# Reading a nanobody's interface with methyltransferase G

The surface this nanobody covers on bacterial ribosomal RNA small subunit methyltransferase G brings together a helix near the start of the chain, a second helix bearing acidic side chains, neighbouring loops and a strand near the chain's end.

The target sequence: MLSFLKNNFPITPEASEKLKIYIDTLKEWNGRFNLTSFDDDQLWEEVVESSVIFADTIADLQPVRSSFNLCDIGSGAGIPGMIIKIVMPDIQVDLIEATGKKAVFLSEIKKKLGLEGLEIVNKDAREFALRDKKLYNVATGRAFGKKFMKYAFSLVSPEGYVLYYSKKIKKGEFEREPDCVRDYGRASVLIWKNG

The starting nanobody: EVQLVESGGGVVQPGGSLRLSCAASGFTFSLYHMYWYRQAAGIERELIASINFGGYTLYVKSVKGRFTISRDNSENTMYLQMNSLRAEDTGLYYCATRDNVTTFDPDDLHWGQGTLVTVSS

Predicted complex (target, then binder):
């Protein structure tokens, strides 16, 4: 397993063990609930590695502060937000997921791994953004498109960032072009600074 | 002890080029992400480019297409090739790294002394 992870982001033995438990649990639940369409041999790349590029990007953008919080919009099976939490355990993470079955899966992972500073918010992202004044240093997302960008920006503090996963960068896909793009070849992280 | 020593700064005309170097010691260079920051007069240091230990790069919009970050792990050295320089590129350029990319502790950051780049007509 000379994966992208070993060559691009330091993974502690503890985090590696937790990622294995996460993947094994995802395989188990996917047999009943179709949490992902990827084959078992694709999960490491399509779930773990695709999420770790967010952590690698966050490491470059992180403020010089003793605390840091992130919301993962439409987290699904915890992609990327759960993976980010596992590899960056000191970060505070809120996983925003409207689907009850997915929220139960996320709660099971939190319990199995003993994760502190992780909250599963079983609410629609729009409803959450309108209801609470909680602001984040980073909002992450994938597969939500331009429709959700205003909610992502509304959840981010001044000088915070919106990060979005993209397999193929298309000119004009977003009303506002990204401020930065971090290109990993098969995938990219699109970056907007709020303000 | 982590040590970072920048060099290659100087005075250059607009449109010119400079190559900055950062010589690193006291840690396993090939396992660390490396950063270039810039500080203009009266402004806080700002990240301008980074290179992770796998060689993937990030550039802020103001330098993308003009600056190239690179590393040579056999020489424990990071570089910044700066082309098409502008007056607004004037400032102190700092090499940086951190002990742990998974934390937000300012004490994990290590800085060089800075090298001055002056772009003037």
């Amino acid at each position: 397993m000379l994966s992208f992870l070993k060559n691009n982001f330091p993974i502690t033995p503890e985090a590696s063990e937790k990622l294995k438990i996460y993947i094994d649990t995802l395989k188990e639940w996917n047999g009943r609930f179709n949490l992902t369409s990827f084959d078992d041999d694709q999960l490491w790349e399509e779930v773990v590695e695709s999420s770790v590029i967010f952590a690698d990007t966050i490491a470059d953008l992180q403020p010089v502060r003793s605390s840091f919080n992130l919301c993962d919009i439409g987290s699904g099976a915890g992609i990327p937000g759960m993976i980010i939490k596992i590899v960056m355990p000191d970060i505070q993470v809120d996983l925003i997921e409207a689907t009850g079955k997915k929220a139960v899966f996320l709660s099971e992972i939190k319990k199995k791994l003993g994760l502190e500073g992780l909250e599963i918010v079983n609410k629609d992202a729009r409803e959450f953004a309108l209801r609470d004044k909680k602001l984040y240093n980073v909002a992450t997302g994938r597969a939500f498109g331009k429709k959700f960008m205003k909610y992502a920006f509304s959840l981010v503090s001044p000088e915070g960032y919106v990060l979005y996963y993209s397999k193929k960068i298309k000119k004009g896909e977003f009303e506002r072009e990204p401020d930065c793009v971090r290109d990993y070849g098969r995938a990219s992280v699109l970056i907007w600074k709020n303000g | 002890e982590v040590q970072l020593v920048e060099s290659g700064g100087g005075v250059v005309q607009p449109g010119g080029s400079l190559r900055l170097s950062c010589a690193a010691s006291g840690f396993t260079f090939s396992l660390y992400h490396m950063y270039w920051y810039r500080q203009a007069a009266g402004i806080e240091r700002e990240l301008i480019a980074s290179i992770n230990f796998g060689g993937y790069t990030l550039y802020v919009k103001s330098v993308k297409g003009r600056f190239t970050i690179s590393r040579d792990n056999s020489e424990n050295t990071m570089y910044l090739q700066m082309n098409s320089l502008r007056a607004e590129d004037t400032g102190l350029y700092y090499c940086a790294t951190r002990d742990n990319v998974t934390t937000f502790d300012p004490d994990d950051l290590h800085w060089g002394q800075g090298t001055l780049v002056t772009v003037s007509s």

Every structure and binding effect here is computed, and would need experiments to confirm it. Residues are numbered sequentially along each chain, without an antibody numbering scheme. Each design is made from the best so far, called the reference, and compared with it.

## Serine 50 to aspartate

Does binding get worse or better with serine 50 to aspartate? Worse, the prediction says. In the binder's CDR2 loop, Ser50 hydrogen-bonds to target Asp60 and Arg182. Aspartate forms a salt bridge with Arg182 but puts a negative charge beside Asp60. New bonds appear elsewhere, yet binder Tyr35 and Leu47 lose contact with Asp60, and binder His33 with target Asp56. Repulsion and added bulk may both contribute.

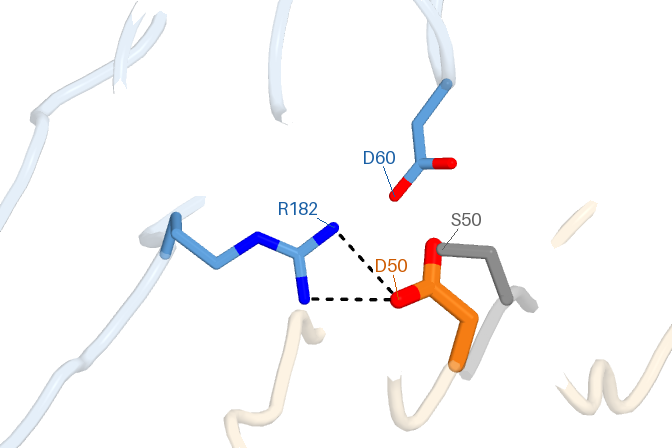
Serine 50 to aspartate, with the old side chain gray, the new one orange, and target Asp60 and Arg182 blue. These views use one predicted model apiece and draw its polar contacts as dashes; the discussion ignores those that don't recur across predictions.

## Tyrosine 56 to proline and phenylalanine 104 to tyrosine

Would tyrosine 56 to proline, with phenylalanine 104 to tyrosine, raise or lower binding? It is expected to lower it greatly. Binder Tyr56 in CDR2 rests against target Phe4, Asn8 and Tyr184, while Phe104 in CDR3 meets target Gln62, Phe68, Met88 and Ile91. The new design cannot be placed reliably, and neither mutation can be blamed alone.

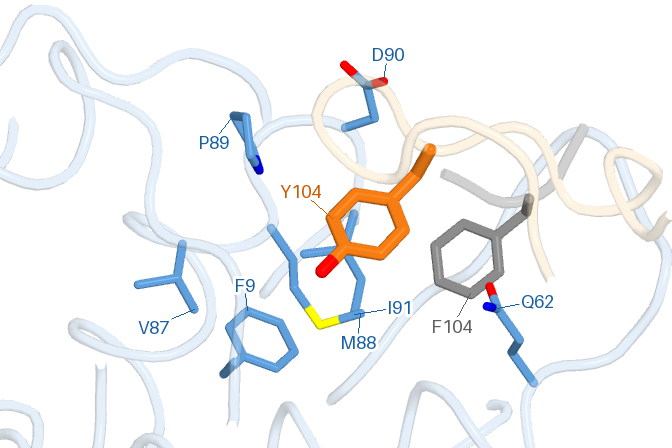
Phenylalanine 104 to tyrosine, overlaid on the earlier pose near target Gln62, Met88 and Ile91.

## Histidine 33 to asparagine and leucine 109 to valine

What happens with histidine 33 to asparagine and leucine 109 to valine? Predicted binding goes up. His33 in CDR1 hydrogen-bonds to target Asp56, whereas asparagine only grazes Asp56 and Asp60. Leu109 in CDR3 leans on target Val64, whereas valine just brushes target Gln62. These lighter contacts do not explain the gain or show which mutation matters. Both pass into the new reference.

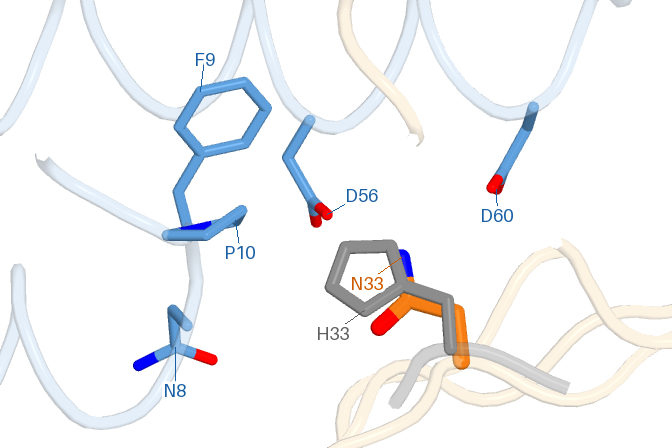
Histidine 33 to asparagine, near target Asp56 and Asp60.

## Leucine 58 to isoleucine

Is binding impaired or enhanced by leucine 58 to isoleucine? Severely impaired, as modelled. Leu58 in CDR2 lies against target Arg182, and with isoleucine no dependable complex emerges. Isoleucine is equally greasy but branches nearer the backbone, which suggests that shape matters here.

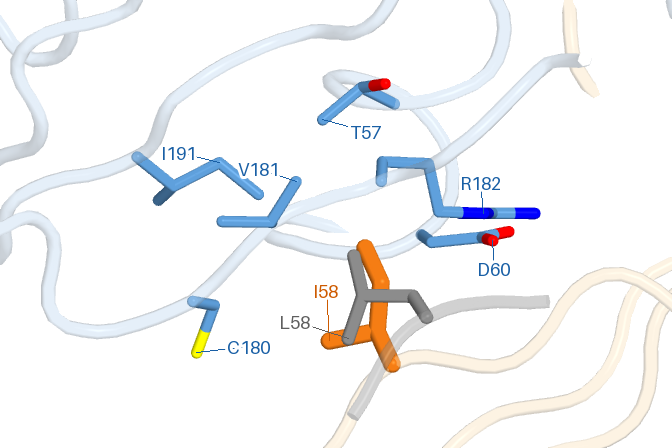
Leucine 58 to isoleucine, near target Cys180, Val181 and Arg182.

## Asparagine 52 to histidine

How would asparagine 52 to histidine change the interaction? It is predicted to weaken it sharply. Asn52 in CDR2 hydrogen-bonds to target Asn8 and Asp56, linking two helices. The histidine design has no trustworthy placement, perhaps because a ring cannot reproduce the small amide's bonding geometry.

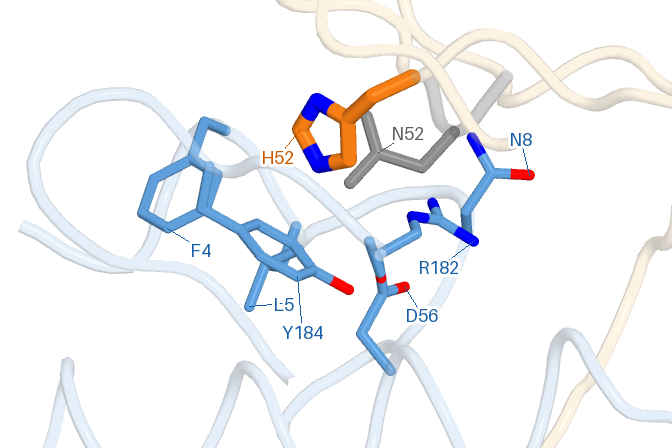
Asparagine 52 to histidine, near target Asn8 and Asp56.

## Serine 50 to asparagine

Is binding gained or reduced with serine 50 to asparagine? Much reduced, by computation. Binder Ser50 hydrogen-bonds to target Asp60, while asparagine merely rests against it and bonds to target Arg182. Binder Asn33 and Tyr35 gain bonds to Asp60, and binder Leu47 loses its contact. Since a neutral replacement also suffers, size may matter here beyond charge.

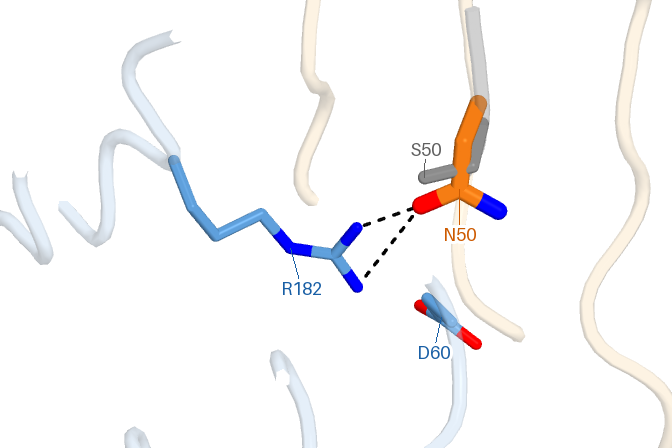
Serine 50 to asparagine, beside target Asp60 and Arg182.

## Serine 50 to tyrosine

Can you tell whether serine 50 to tyrosine makes binding worse or better? Worse, in the model. The nanobody adopts a different pose, in which Tyr50 meets target Phe9 and Pro10 and serine's bond to target Asp60 is gone. The original arrangement probably lacks room for a ring.

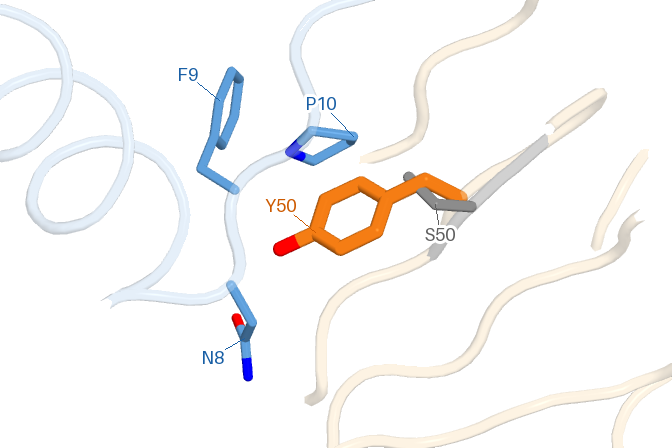
Serine 50 to tyrosine, with the old binder overlaid on the new pose near target Asn8, Phe9 and Pro10.

## Phenylalanine 104 to leucine

Relative to the reference, would phenylalanine 104 to leucine raise or lower binding? Neither; predicted binding is about the same. Binder Phe104 sits among target Ile58, Pro63, Arg65, Phe68, Met88 and Ile91. Leucine keeps Ile58, Phe68 and Met88, and adds target Ala59 and a backbone hydrogen bond with target Val64. A smaller hydrophobic group apparently suffices, though the reference keeps phenylalanine.

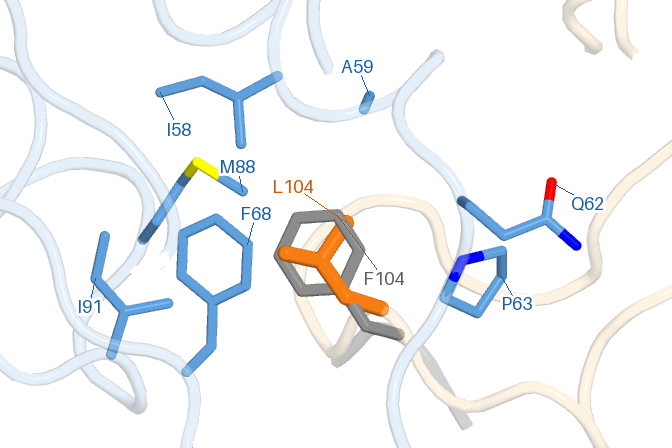
Phenylalanine 104 to leucine, among target Ile58, Phe68, Met88 and Ile91.

## Glycine 54 to glutamine

What happens to binding with glycine 54 to glutamine? It is expected to fall steeply. Gly54 in CDR2 bonds backbone to backbone with target Asn7, and the glutamine design finds no convincing pose. Glycine permits backbone angles that strain other residues, and this loop may need them.

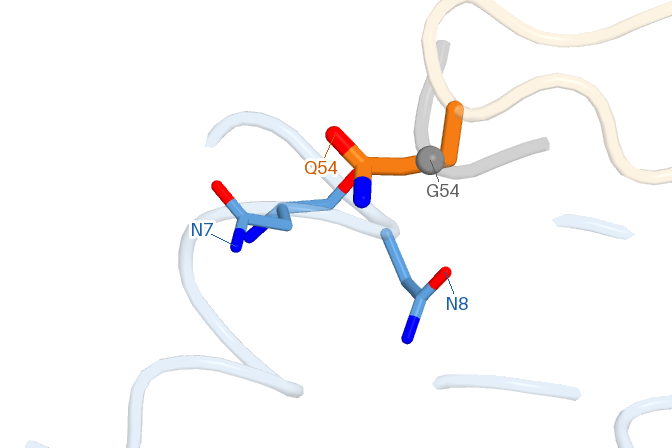
Glycine 54 to glutamine, beside target Asn7 and Asn8.

## Leucine 58 to phenylalanine

Is binding impaired or enhanced by leucine 58 to phenylalanine? Heavily impaired, the calculation says. Binder Leu58 sits against target Arg182, but the phenylalanine design's position is uncertain. With both an isomer and a larger ring faring badly, hydrophobicity alone seems insufficient.

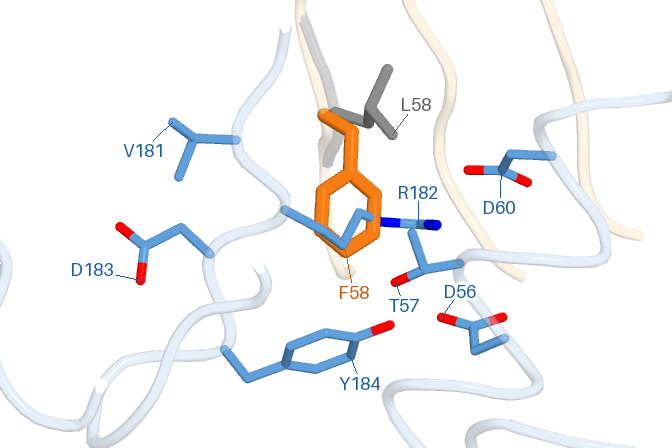
Leucine 58 to phenylalanine, overlaid on the earlier pose near target Asp60 and Arg182.

## Threonine 57 to tyrosine

How would threonine 57 to tyrosine change the interaction? It would weaken it, according to the prediction. Either residue at this CDR2 position makes a backbone hydrogen bond to target Arg182, so the contacts leave the loss unexplained.

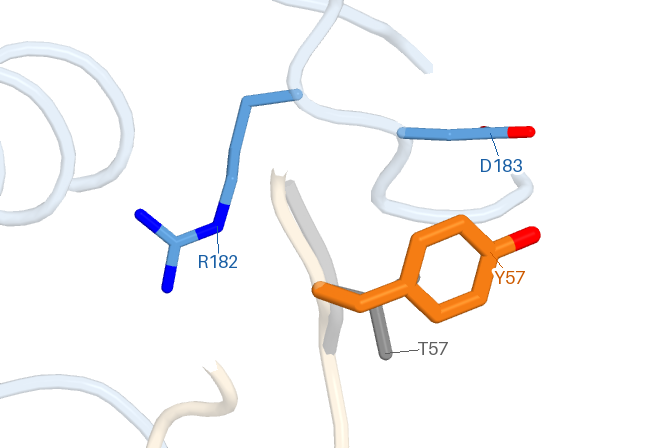
Threonine 57 to tyrosine, beside target Arg182 and Asp183.

## Arginine 98 to leucine

Is binding gained or reduced with arginine 98 to leucine? Greatly reduced, as computed. Arg98 in CDR3 hydrogen-bonds to the backbone of target Ala59 and lies against target Gln62. The leucine design yields no reliable complex, plausibly because its shorter, nonpolar side chain cannot supply that bond.

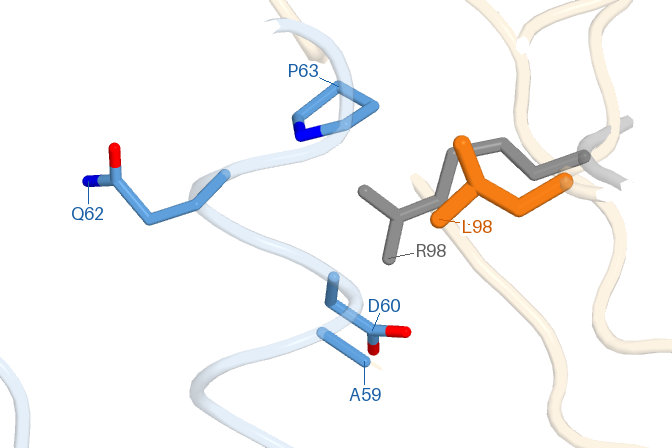
Arginine 98 to leucine, near target Ala59, Asp60 and Gln62.

## Asparagine 52 to proline and tyrosine 56 to histidine

Does binding get worse or better with asparagine 52 to proline and tyrosine 56 to histidine? Far worse, in the prediction. Binder Asn52 bonds to target Asn8 and Asp56, and binder Tyr56 covers target Asn8 and Tyr184. With both replaced, the pose is unresolved. Proline lacks asparagine's amide and histidine offers a smaller ring, but their effects cannot be separated.

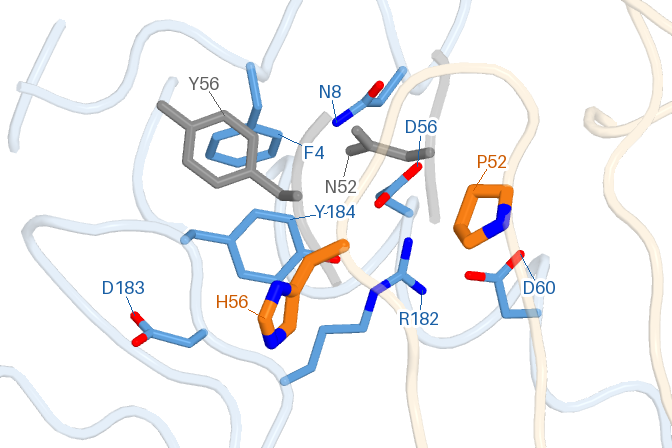
Asparagine 52 to proline and tyrosine 56 to histidine, near target Asn8, Asp56 and Tyr184.

## Phenylalanine 53 to arginine

Would phenylalanine 53 to arginine be expected to raise or lower binding? Raise it, by the model's estimate. Phe53 in CDR2 lies along the target from Lys6 to Pro10. Arginine still touches Asn8 and Pro10 and adds a hydrogen bond to the Lys6 backbone. Its long stem and positive tip may suit this helix end, where backbone carbonyls tend to be exposed.

Elsewhere, binder Asn33 gains a bond to target Asp56, and binder Thr57 and Tyr59 pair their backbones with target Asp183 and Val181, respectively. This design becomes the reference.

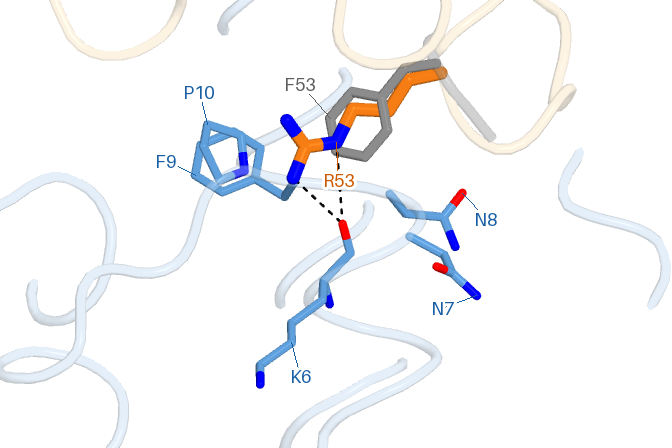
Phenylalanine 53 to arginine, along target Lys6 through Pro10.

## Aspartate 105 to serine

What happens to binding with aspartate 105 to serine? It is predicted to stay roughly put. Neither residue at this CDR3 position touches the target consistently. Binder Tyr56 picks up a contact with target Phe4 without evident benefit, and the reference keeps aspartate.

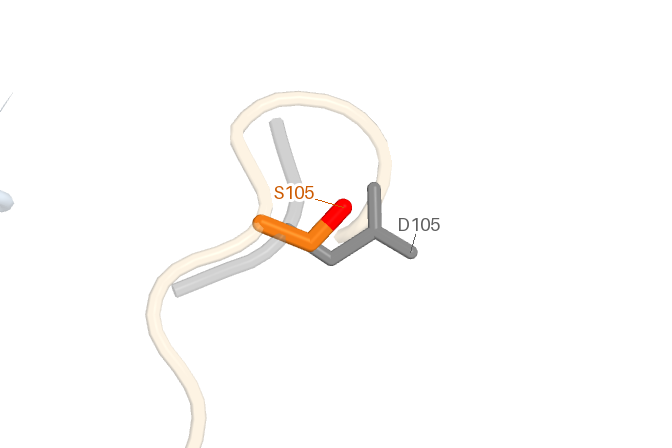
Aspartate 105 to serine, with no target residue near enough to draw.

## Tyrosine 35 to asparagine

Is binding impaired or enhanced by tyrosine 35 to asparagine? Enhanced, as modelled. Tyr35 in CDR1 presses on target Asp60, while asparagine hardly reaches Asp60 or Gln62. Binder Asn33 now hydrogen-bonds to Asp60, and both it and binder Ser50 settle against that residue. Removing the ring may let them approach, outweighing the lost bonds from binder Tyr59 and Arg98 to target Val181 and Ala59. The mutation joins the reference.

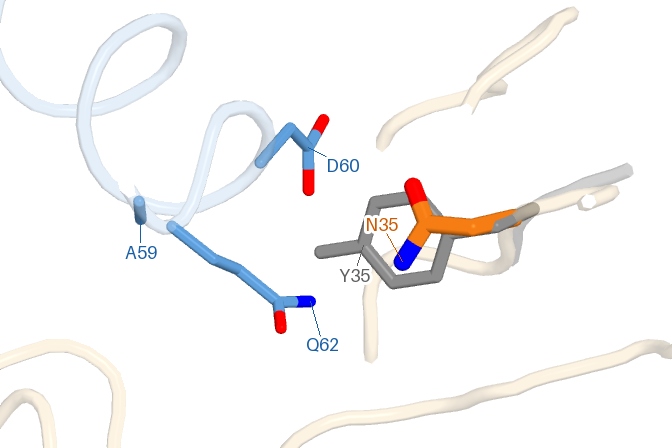
Tyrosine 35 to asparagine, near target Ala59, Asp60 and Gln62.

## Asparagine 52 to leucine

How would asparagine 52 to leucine change the interaction? It is expected to weaken it greatly. Leucine gives up the hydrogen bonds to target Asn8 and Asp56 and touches target Tyr184 instead. The pose shifts, and binder Asn35 replaces Asn33 against target Asp60. Because leucine is close to asparagine in size, the missing polar group is a likely cause.

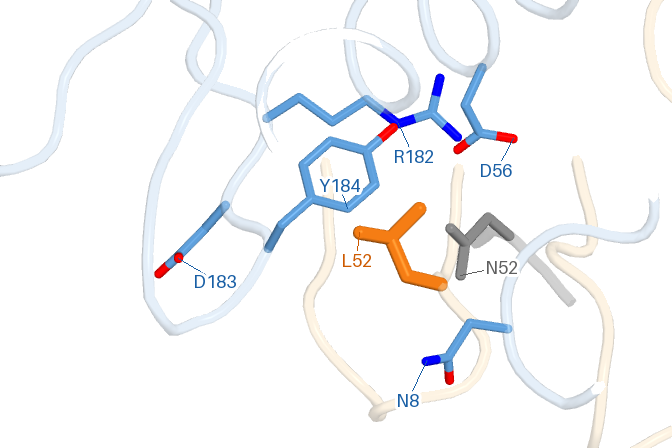
Asparagine 52 to leucine, near target Asn8, Asp56 and Tyr184.

## What this target wants from a binder

The best design combines histidine 33 to asparagine, tyrosine 35 to asparagine, phenylalanine 53 to arginine and leucine 109 to valine. Its interface is modelled with confidence, and it is predicted to bind far better than the start.

Its sequence: EVQLVESGGGVVQPGGSLRLSCAASGFTFSLYNMNWYRQAAGIERELIASINRGGYTLYVKSVKGRFTISRDNSENTMYLQMNSLRAEDTGLYYCATRDNVTTFDPDDVHWGQGTLVTVSS

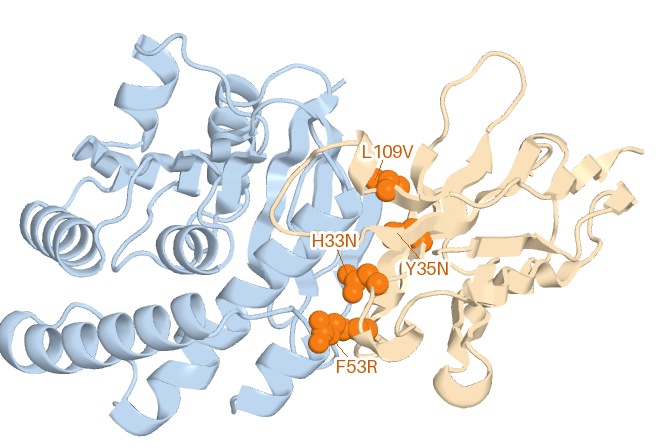
The whole final complex, with the target pale blue, the binder pale orange and side chains that differ from the start as orange spheres.

The predictions favor a closely fitted CDR2: a small serine at 50 for target Asp60 and Arg182, asparagine at 52 to bridge target Asn8 and Asp56, arginine at 53 to reach the target's Lys6 backbone, and glycine at 54. Along the target strand around Arg182, they prefer the binder's Thr57 and Leu58. Binder Tyr56 also contacts this region, though it is never changed alone.

In CDR1, they favor compact polar residues around target Asp60, with clearer evidence for binder Asn35 than for Asn33. In CDR3, they favor arginine at 98 beside target Gln62, and either phenylalanine or leucine at 104 for the hydrophobic patch of target Ile58, Phe68 and Met88.

In the binder, they argue against enlarging positions 50, 54 or 57, reshaping Leu58, or trading the hydrogen-bonding groups of Asn52 and Arg98 for hydrocarbon.